# Designing a minibinder against Tai4

The target is Tai4, a type VI secretion system amidase immunity protein from Pseudomonas.

Target sequence: MRYLIICSLSLLSPYLALADETHIEQARQTLKNYGLSHCILKPFNERSALEKDIALSANAYSFMGNGLHSILQDEDTLQVLHDPYKETLSYISAAYQQTPSRSKHSNEKVVFLACLKIYNSEAFNRFIKTQDAYISD

Starting binder: QAGRPRPAKNRLELLQRIARKSRDRELLESIYREVFANVEGLEGEDRERAEELLEELEEAIERA

All structures and effects described here come from computational prediction, and none has been confirmed by experiment.

## Helix 1 and the target loop around E75

Round 1 makes K21R in the starting binder, and per the model, binding moves upward. The lysine, in helix 1, rests against target L78 and hydrogen bonds to the backbone of target E75. Arginine keeps both contacts and also reaches the backbone of target D76, probably because its broad guanidinium group can donate hydrogen bonds in several directions. This variant becomes the current lead.

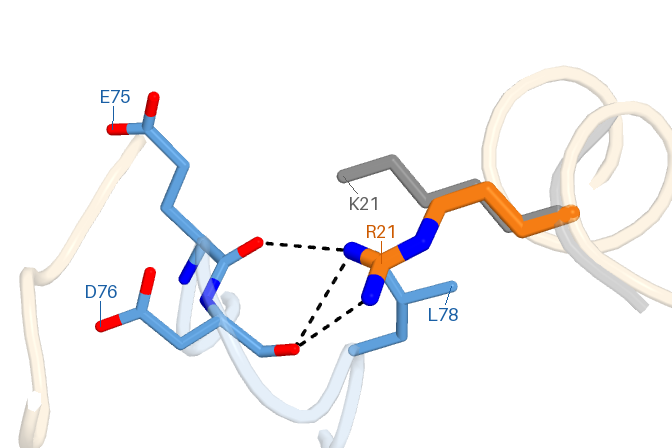
K21R beside target E75, D76 and L78, with the old side chain gray, the new one orange and target residues blue. Each close-up shows one of several predicted models, with close polar atoms joined by dashes; the text counts only contacts that most of the models share.

Round 2 introduces R21L, and the predicted complex is weaker than the current lead's. Leucine still touches target L78, but its side chain cannot bond to the backbone of target E75 or D76. New contacts from binder N10 to target M64 and G65 apparently do not compensate, so R21 stays.

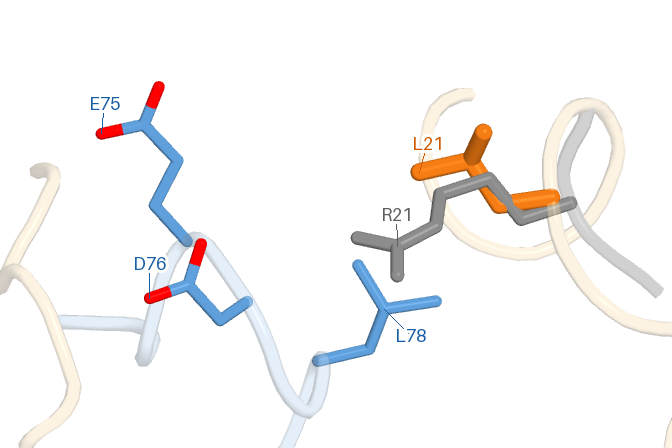
R21L with target E75, D76 and L78.

Round 3 tries P7V/L14Y/R21K/E40M, whose computed affinity is far below the current lead's. The model cannot place this binder reliably, so only the old contacts offer clues. Tyrosine may crowd the spot where L14 sits against target I71, Q73 and V80. However, the variant also undoes round 1, replaces the proline on target L72 and removes the charge paired with target K52, so the cause remains open.

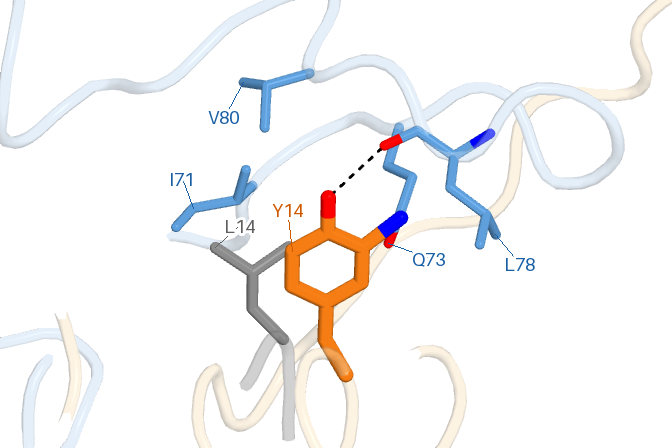
L14Y among target I71, Q73, L78 and V80.

## The N-terminal strand and its neighbors

Round 4 makes P7R/L12A, and modelled binding rises above that of the current lead. In the binder's strand, P7 lies against target L72, whereas arginine reaches target S70 and Y134 and hydrogen bonds to the backbone of A133. In helix 1, A12 retains leucine's backbone bond and packing with target F63 but loses touch with M64, while binder R11 gains a backbone bond to F63. Either arginine's reach or a better seated helix could explain the gain. Both mutations carry forward.

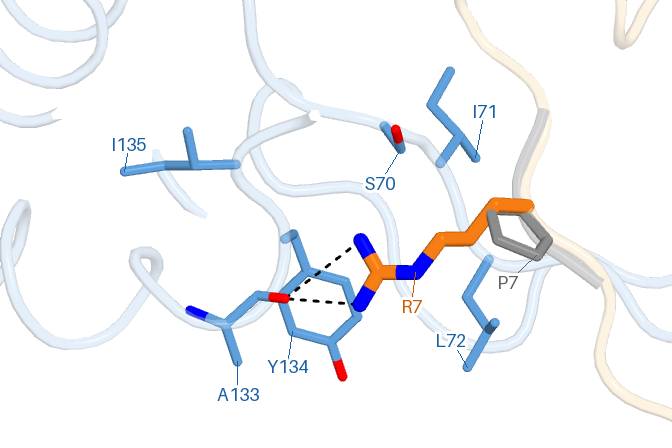
P7R with target S70, I71, L72, A133, Y134 and I135.

When round 5 introduces R4N/A8V/R17T/E40P, the complex is predicted to be tighter than the current lead's. In the N-terminal loop, N4 trades salt bridges with target E75 and D76 for a hydrogen bond to E75, keeping the backbone pairing. V8, a branched residue well suited to strands, adds packing on target I71 to its backbone bond.

T17 bonds to target Q73 as arginine did, and P40 in helix 2 gives up the salt bridge to target K52. Elsewhere, binder A2 picks up target L81, and binder R6 engages target Q73 more fully. No single mutation can be credited, and all four enter the current lead.

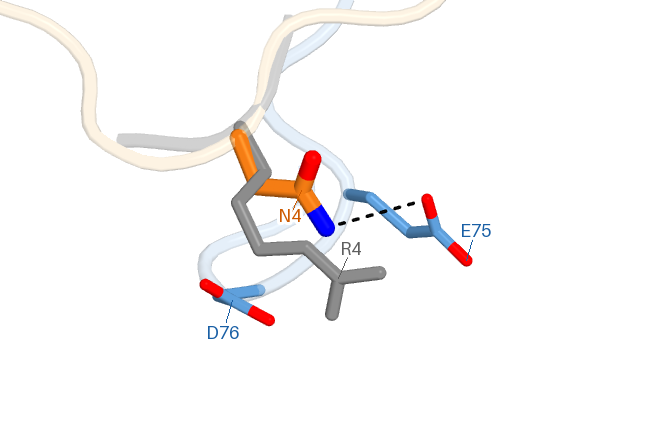
R4N next to target E75 and D76.

Round 6 tests N4R/R7P/A12M/R49E, and its expected affinity is much lower than the current lead's. R4 recovers its salt bridges to target E75 and D76, but P7 falls back on target L72, abandoning S70, A133 and Y134. M12 touches target F63 and M64, as A12 now does in the lead, and position 49 in helix 3 still only grazes M64. Losing R7 is a plausible cause, and the extra salt bridges do not rescue the variant.

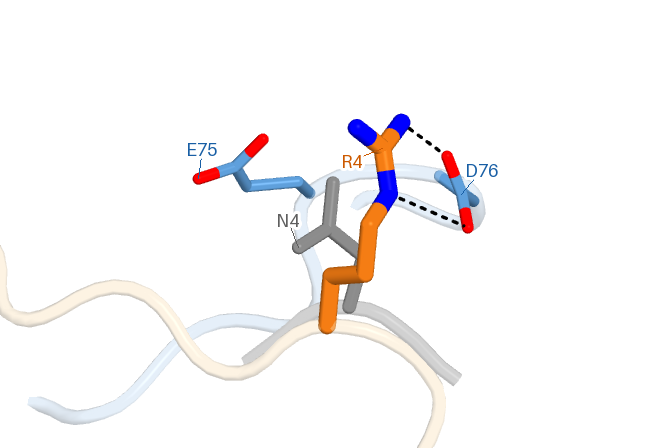
N4R alongside target E75 and D76.

Round 7 makes R7F alone, and predicted binding drops sharply from the current lead. No trustworthy bound arrangement emerges. An aromatic ring might seem a good partner for target Y134, but phenylalanine lacks both arginine's flexibility and its hydrogen bond donors for the backbone of target A133, which may explain the loss.

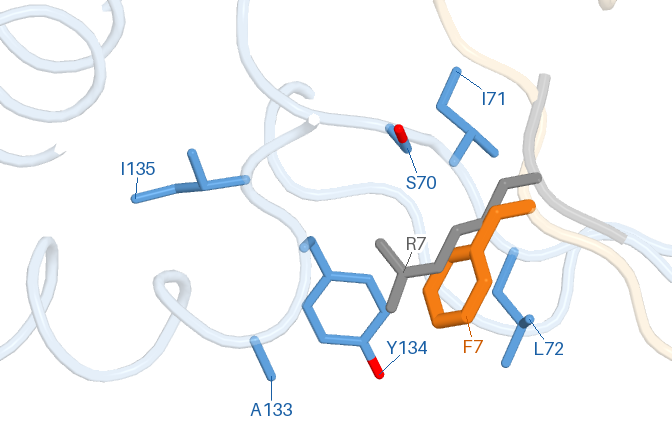
R7F near target S70, A133 and Y134.

With R7K/V35A/N38D/R49K in round 8, the modelled complex is far weaker than the current lead's, and its geometry is uncertain. Lysine preserves the charge at position 7 but may not reproduce arginine's reach. In helix 2, V35A shrinks a side chain that covers target F63, and N38D puts a charge on the residue that bonds to target N59. With so much changed, this does not show whether lysine alone would be tolerated.

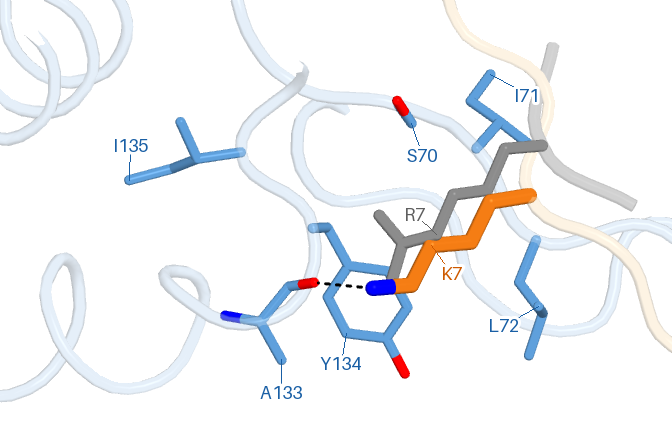
R7K near target S70, A133 and Y134.

## The strand, helix 1 and the surface around target F63

Round 9 tries R11F, and computed affinity is far lower than for the current lead. At the start of helix 1, R11 leans on target F63 and makes backbone bonds to target S62 and F63. Phenylalanine could in principle keep those bonds, yet the model finds no dependable placement. Perhaps a rigid ring interferes with how this end of the helix sits.

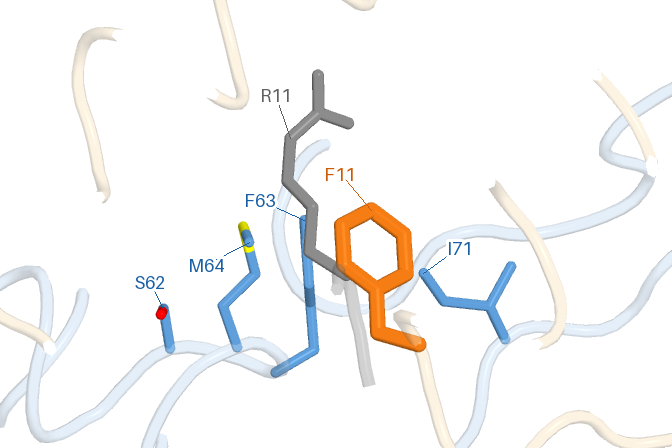
R11F with target S62, F63, M64 and I71.

Round 10 makes N4R/V8A/A12M/R49E, and per the model, binding falls far below the current lead's. This time R4 keeps only its backbone bond to target E75, and A8 loses valine's packing on target I71. Positions 12 and 49 keep their partners, but the bonds from binder R11 to target F63 and from binder T17 to target Q73 disappear. Retaining R7 is evidently not enough to offset these changes.

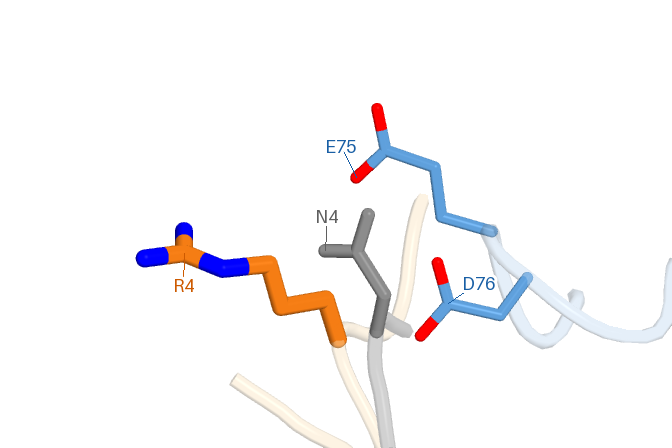
N4R with target E75 and D76.

When round 11 introduces just V8A/R49E, the predicted complex is much weaker than the current lead's. The binder shifts: A8 loses both its backbone bond and its packing with target I71, while E49 settles against target M64. Binder P5 and R7 now pair with target E75 and Q73, the former partners of N4 and R6, so the strand has slipped by one residue. Valine may help hold the register, although E49 could also contribute.

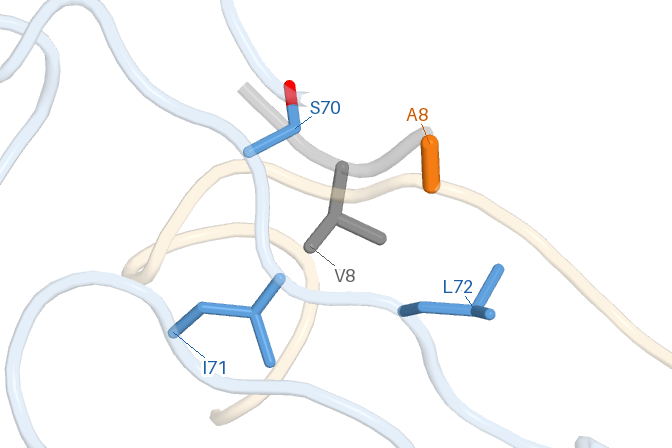
V8A beside target S70, I71 and L72, with the old binder laid onto the new pose.

Round 12 tests N4R/R7P/V8A/A12F, whose expected affinity is far below that of the current lead. The binding mode is too uncertain to read new contacts from. The variant removes the side chains that reach target Y134 and cover target I71, changes a partner of target E75 and puts a bulky ring beside target F63. Several of these could plausibly hurt at once.

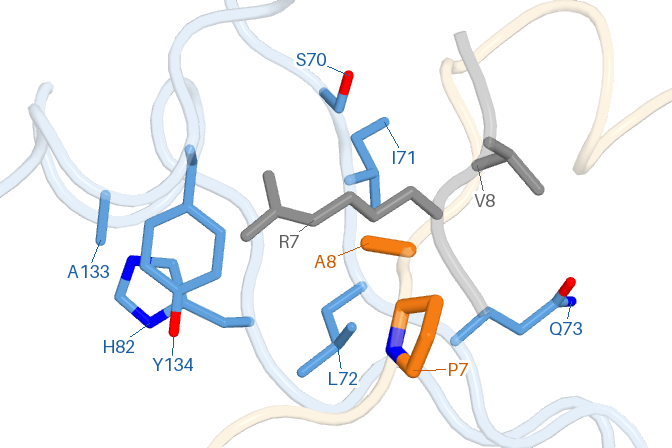
R7P/V8A near target S70, I71, L72 and Y134, with the variant laid onto the earlier design's pose.

Round 13 makes P5Y/A50V, and modelled binding declines steeply relative to the current lead. Tyrosine leaves proline's spot on target L72 for D74 and L81, while V50 in helix 3 makes fuller contact with target M64. Binder N4 switches its hydrogen bond from target E75 to D76, and binder A2 and G3 lose target L81 and D74. The ring may be displacing the binder's own N-terminus, though its effect is not separated from that of V50.

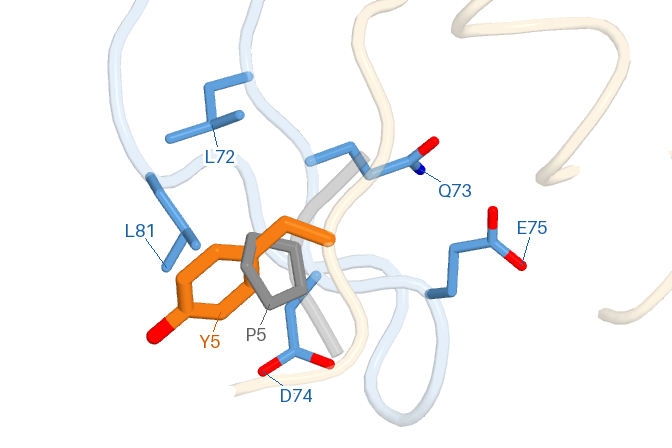
P5Y with target L72, Q73, D74, E75 and L81.

With R7P/A12M in round 14, the complex is predicted to be far weaker than the current lead's. Proline only brushes target S70, I71 and L72, and arginine's links to target A133 and Y134 are gone. Neighboring binder R6 also loses its salt bridge to target E75. M12 has the same partners as alanine, which points toward position 7, although methionine's bulk may matter too.

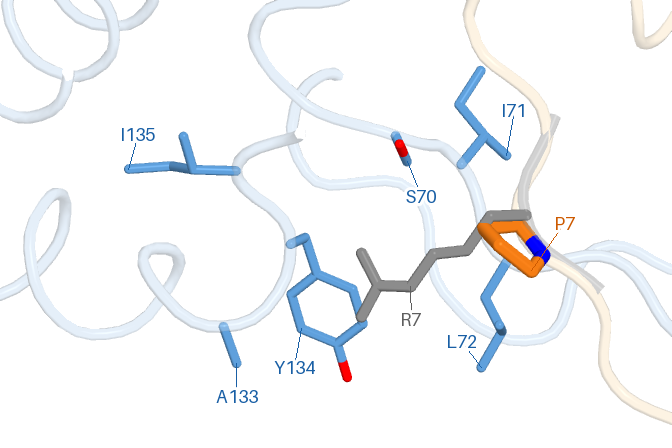
R7P with target S70, I71, L72, A133 and Y134.

Round 15 tries R11Y, and its computed affinity is much lower than the current lead's. Tyrosine adds packing on target S62, I71, D83 and Y85, plus a hydrogen bond to D83. However, its backbone bond to target F63 is lost, binder V8 no longer packs against target I71, and binder T17 releases target Q73. As with phenylalanine, a ring here seems to disturb the surrounding fit, whatever it gains locally.

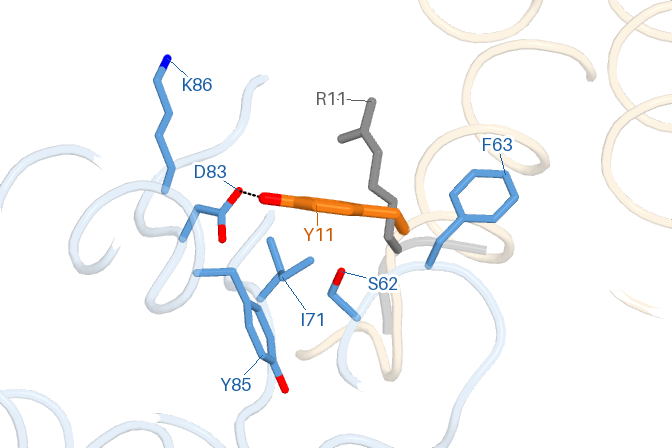
R11Y among target S62, F63, I71, D83 and Y85.

Round 16 restores four starting residues with N4R/R7P/A12L/P40E, and predicted binding moves far down from the current lead. R4 forms a salt bridge with target E75, but E40 hardly reaches target K52, and P7 only skims the target strand. L12 keeps alanine's partners, while binder R11 loses its backbone bond to target F63. The result is consistent with undoing round 4, without isolating either of its mutations.

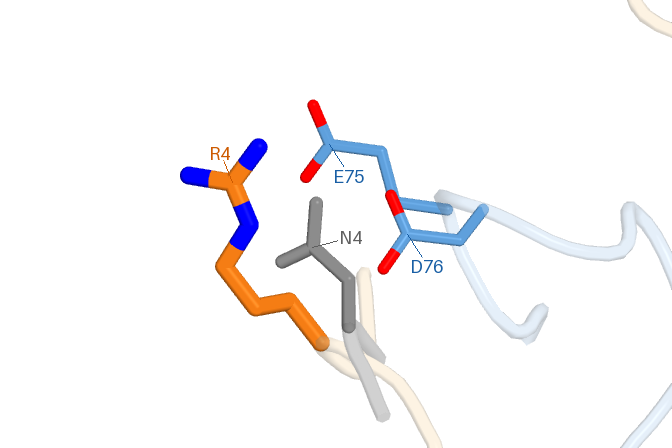
N4R beside target E75 and D76.

## Along helix 1

When round 17 introduces N4L/N10F/A12F/R21H, the modelled complex is far weaker than the current lead's, with no reliable docking geometry. Leucine cannot make N4's side-chain bond to target E75, and histidine is probably too short to replace R21 at the backbone of target E75 and D76. The two phenylalanines may also overfill the space by target F63 and M64, hydrophobic though that surface is.

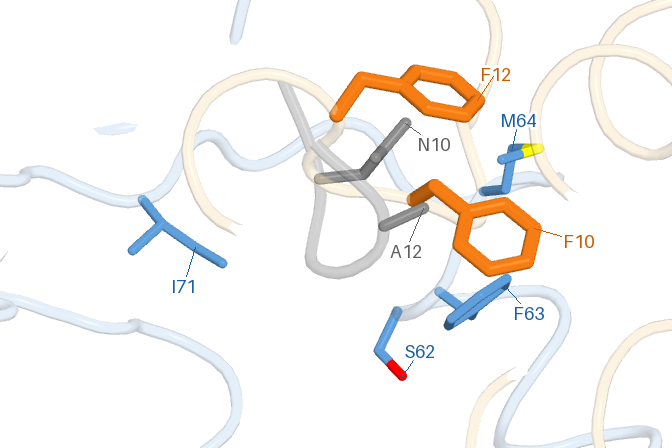
N10F/A12F near target S62, F63, M64 and I71, with the variant laid onto the earlier design's pose.

Round 18 tests T17R/R49E, and expected affinity is lower than the current lead's. Arginine exchanges threonine's hydrogen bond to target Q73 for a salt bridge to target E75, while binder N4 and R6 lose hydrogen bonds to E75 and Q73. E49 brings a charge against hydrophobic target M64. Either change could be responsible. The loss is smaller than with V8A/R49E, hinting that V8A contributes to that larger drop.

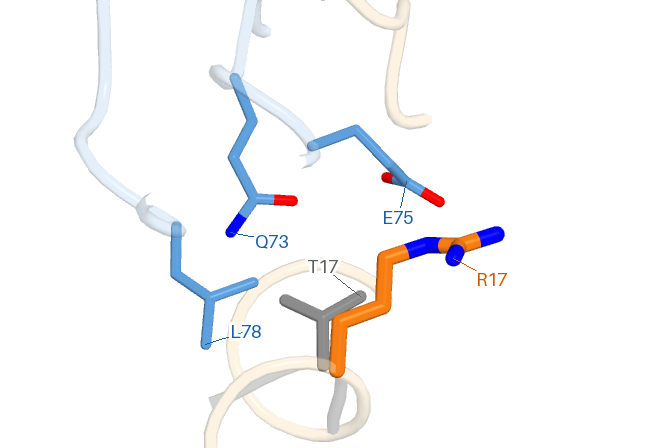
T17R with target Q73, E75 and L78.

## What Tai4 wants from a binder

The best design is the lead from round 5, which carries R4N/P7R/A8V/L12A/R17T/K21R/E40P and is predicted to bind far better than the start, with a confidently modelled interface.

Final binder: QAGNPRRVKNRAELLQTIARRSRDRELLESIYREVFANVPGLEGEDRERAEELLEELEEAIERA

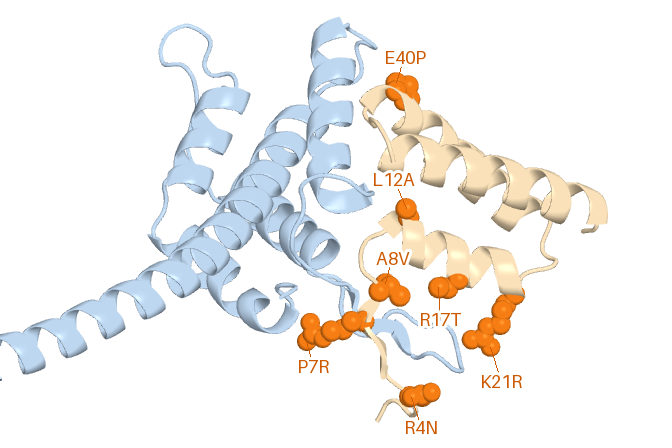
The final complex, with the target pale blue, the binder pale orange and side chains that differ from the start as orange spheres.

The predictions favor a binder whose positions 4, 6 and 8 pair through the backbone with target E75, Q73 and I71. The preferred combination has asparagine at 4, proline at 5 against target L72, and valine at 8 against target I71, though these were only varied alongside other mutations. Single mutations support arginine at three positions: 7, reaching target A133 and Y134; 11, seated on target F63; and 21, bonding to the backbone of target E75 and D76.

Around these, the best model has a small alanine at 12, an aliphatic leucine at 14 against target I71 and V80, and a polar threonine at 17 bonded to target Q73. Binder N10, V35, N38, L42 and D46 cover the target's F63 and M64 patch.

The predictions disfavor phenylalanine at 7, phenylalanine or tyrosine at 11, and leucine at 21. With less certainty, they also argue against returning to proline at 7 or alanine at 8, enlarging 5 or 12, and placing glutamate at 49. Extra salt bridges or aromatic contacts appear to be a poor trade when they disturb the strand pairing or the seating of helix 1.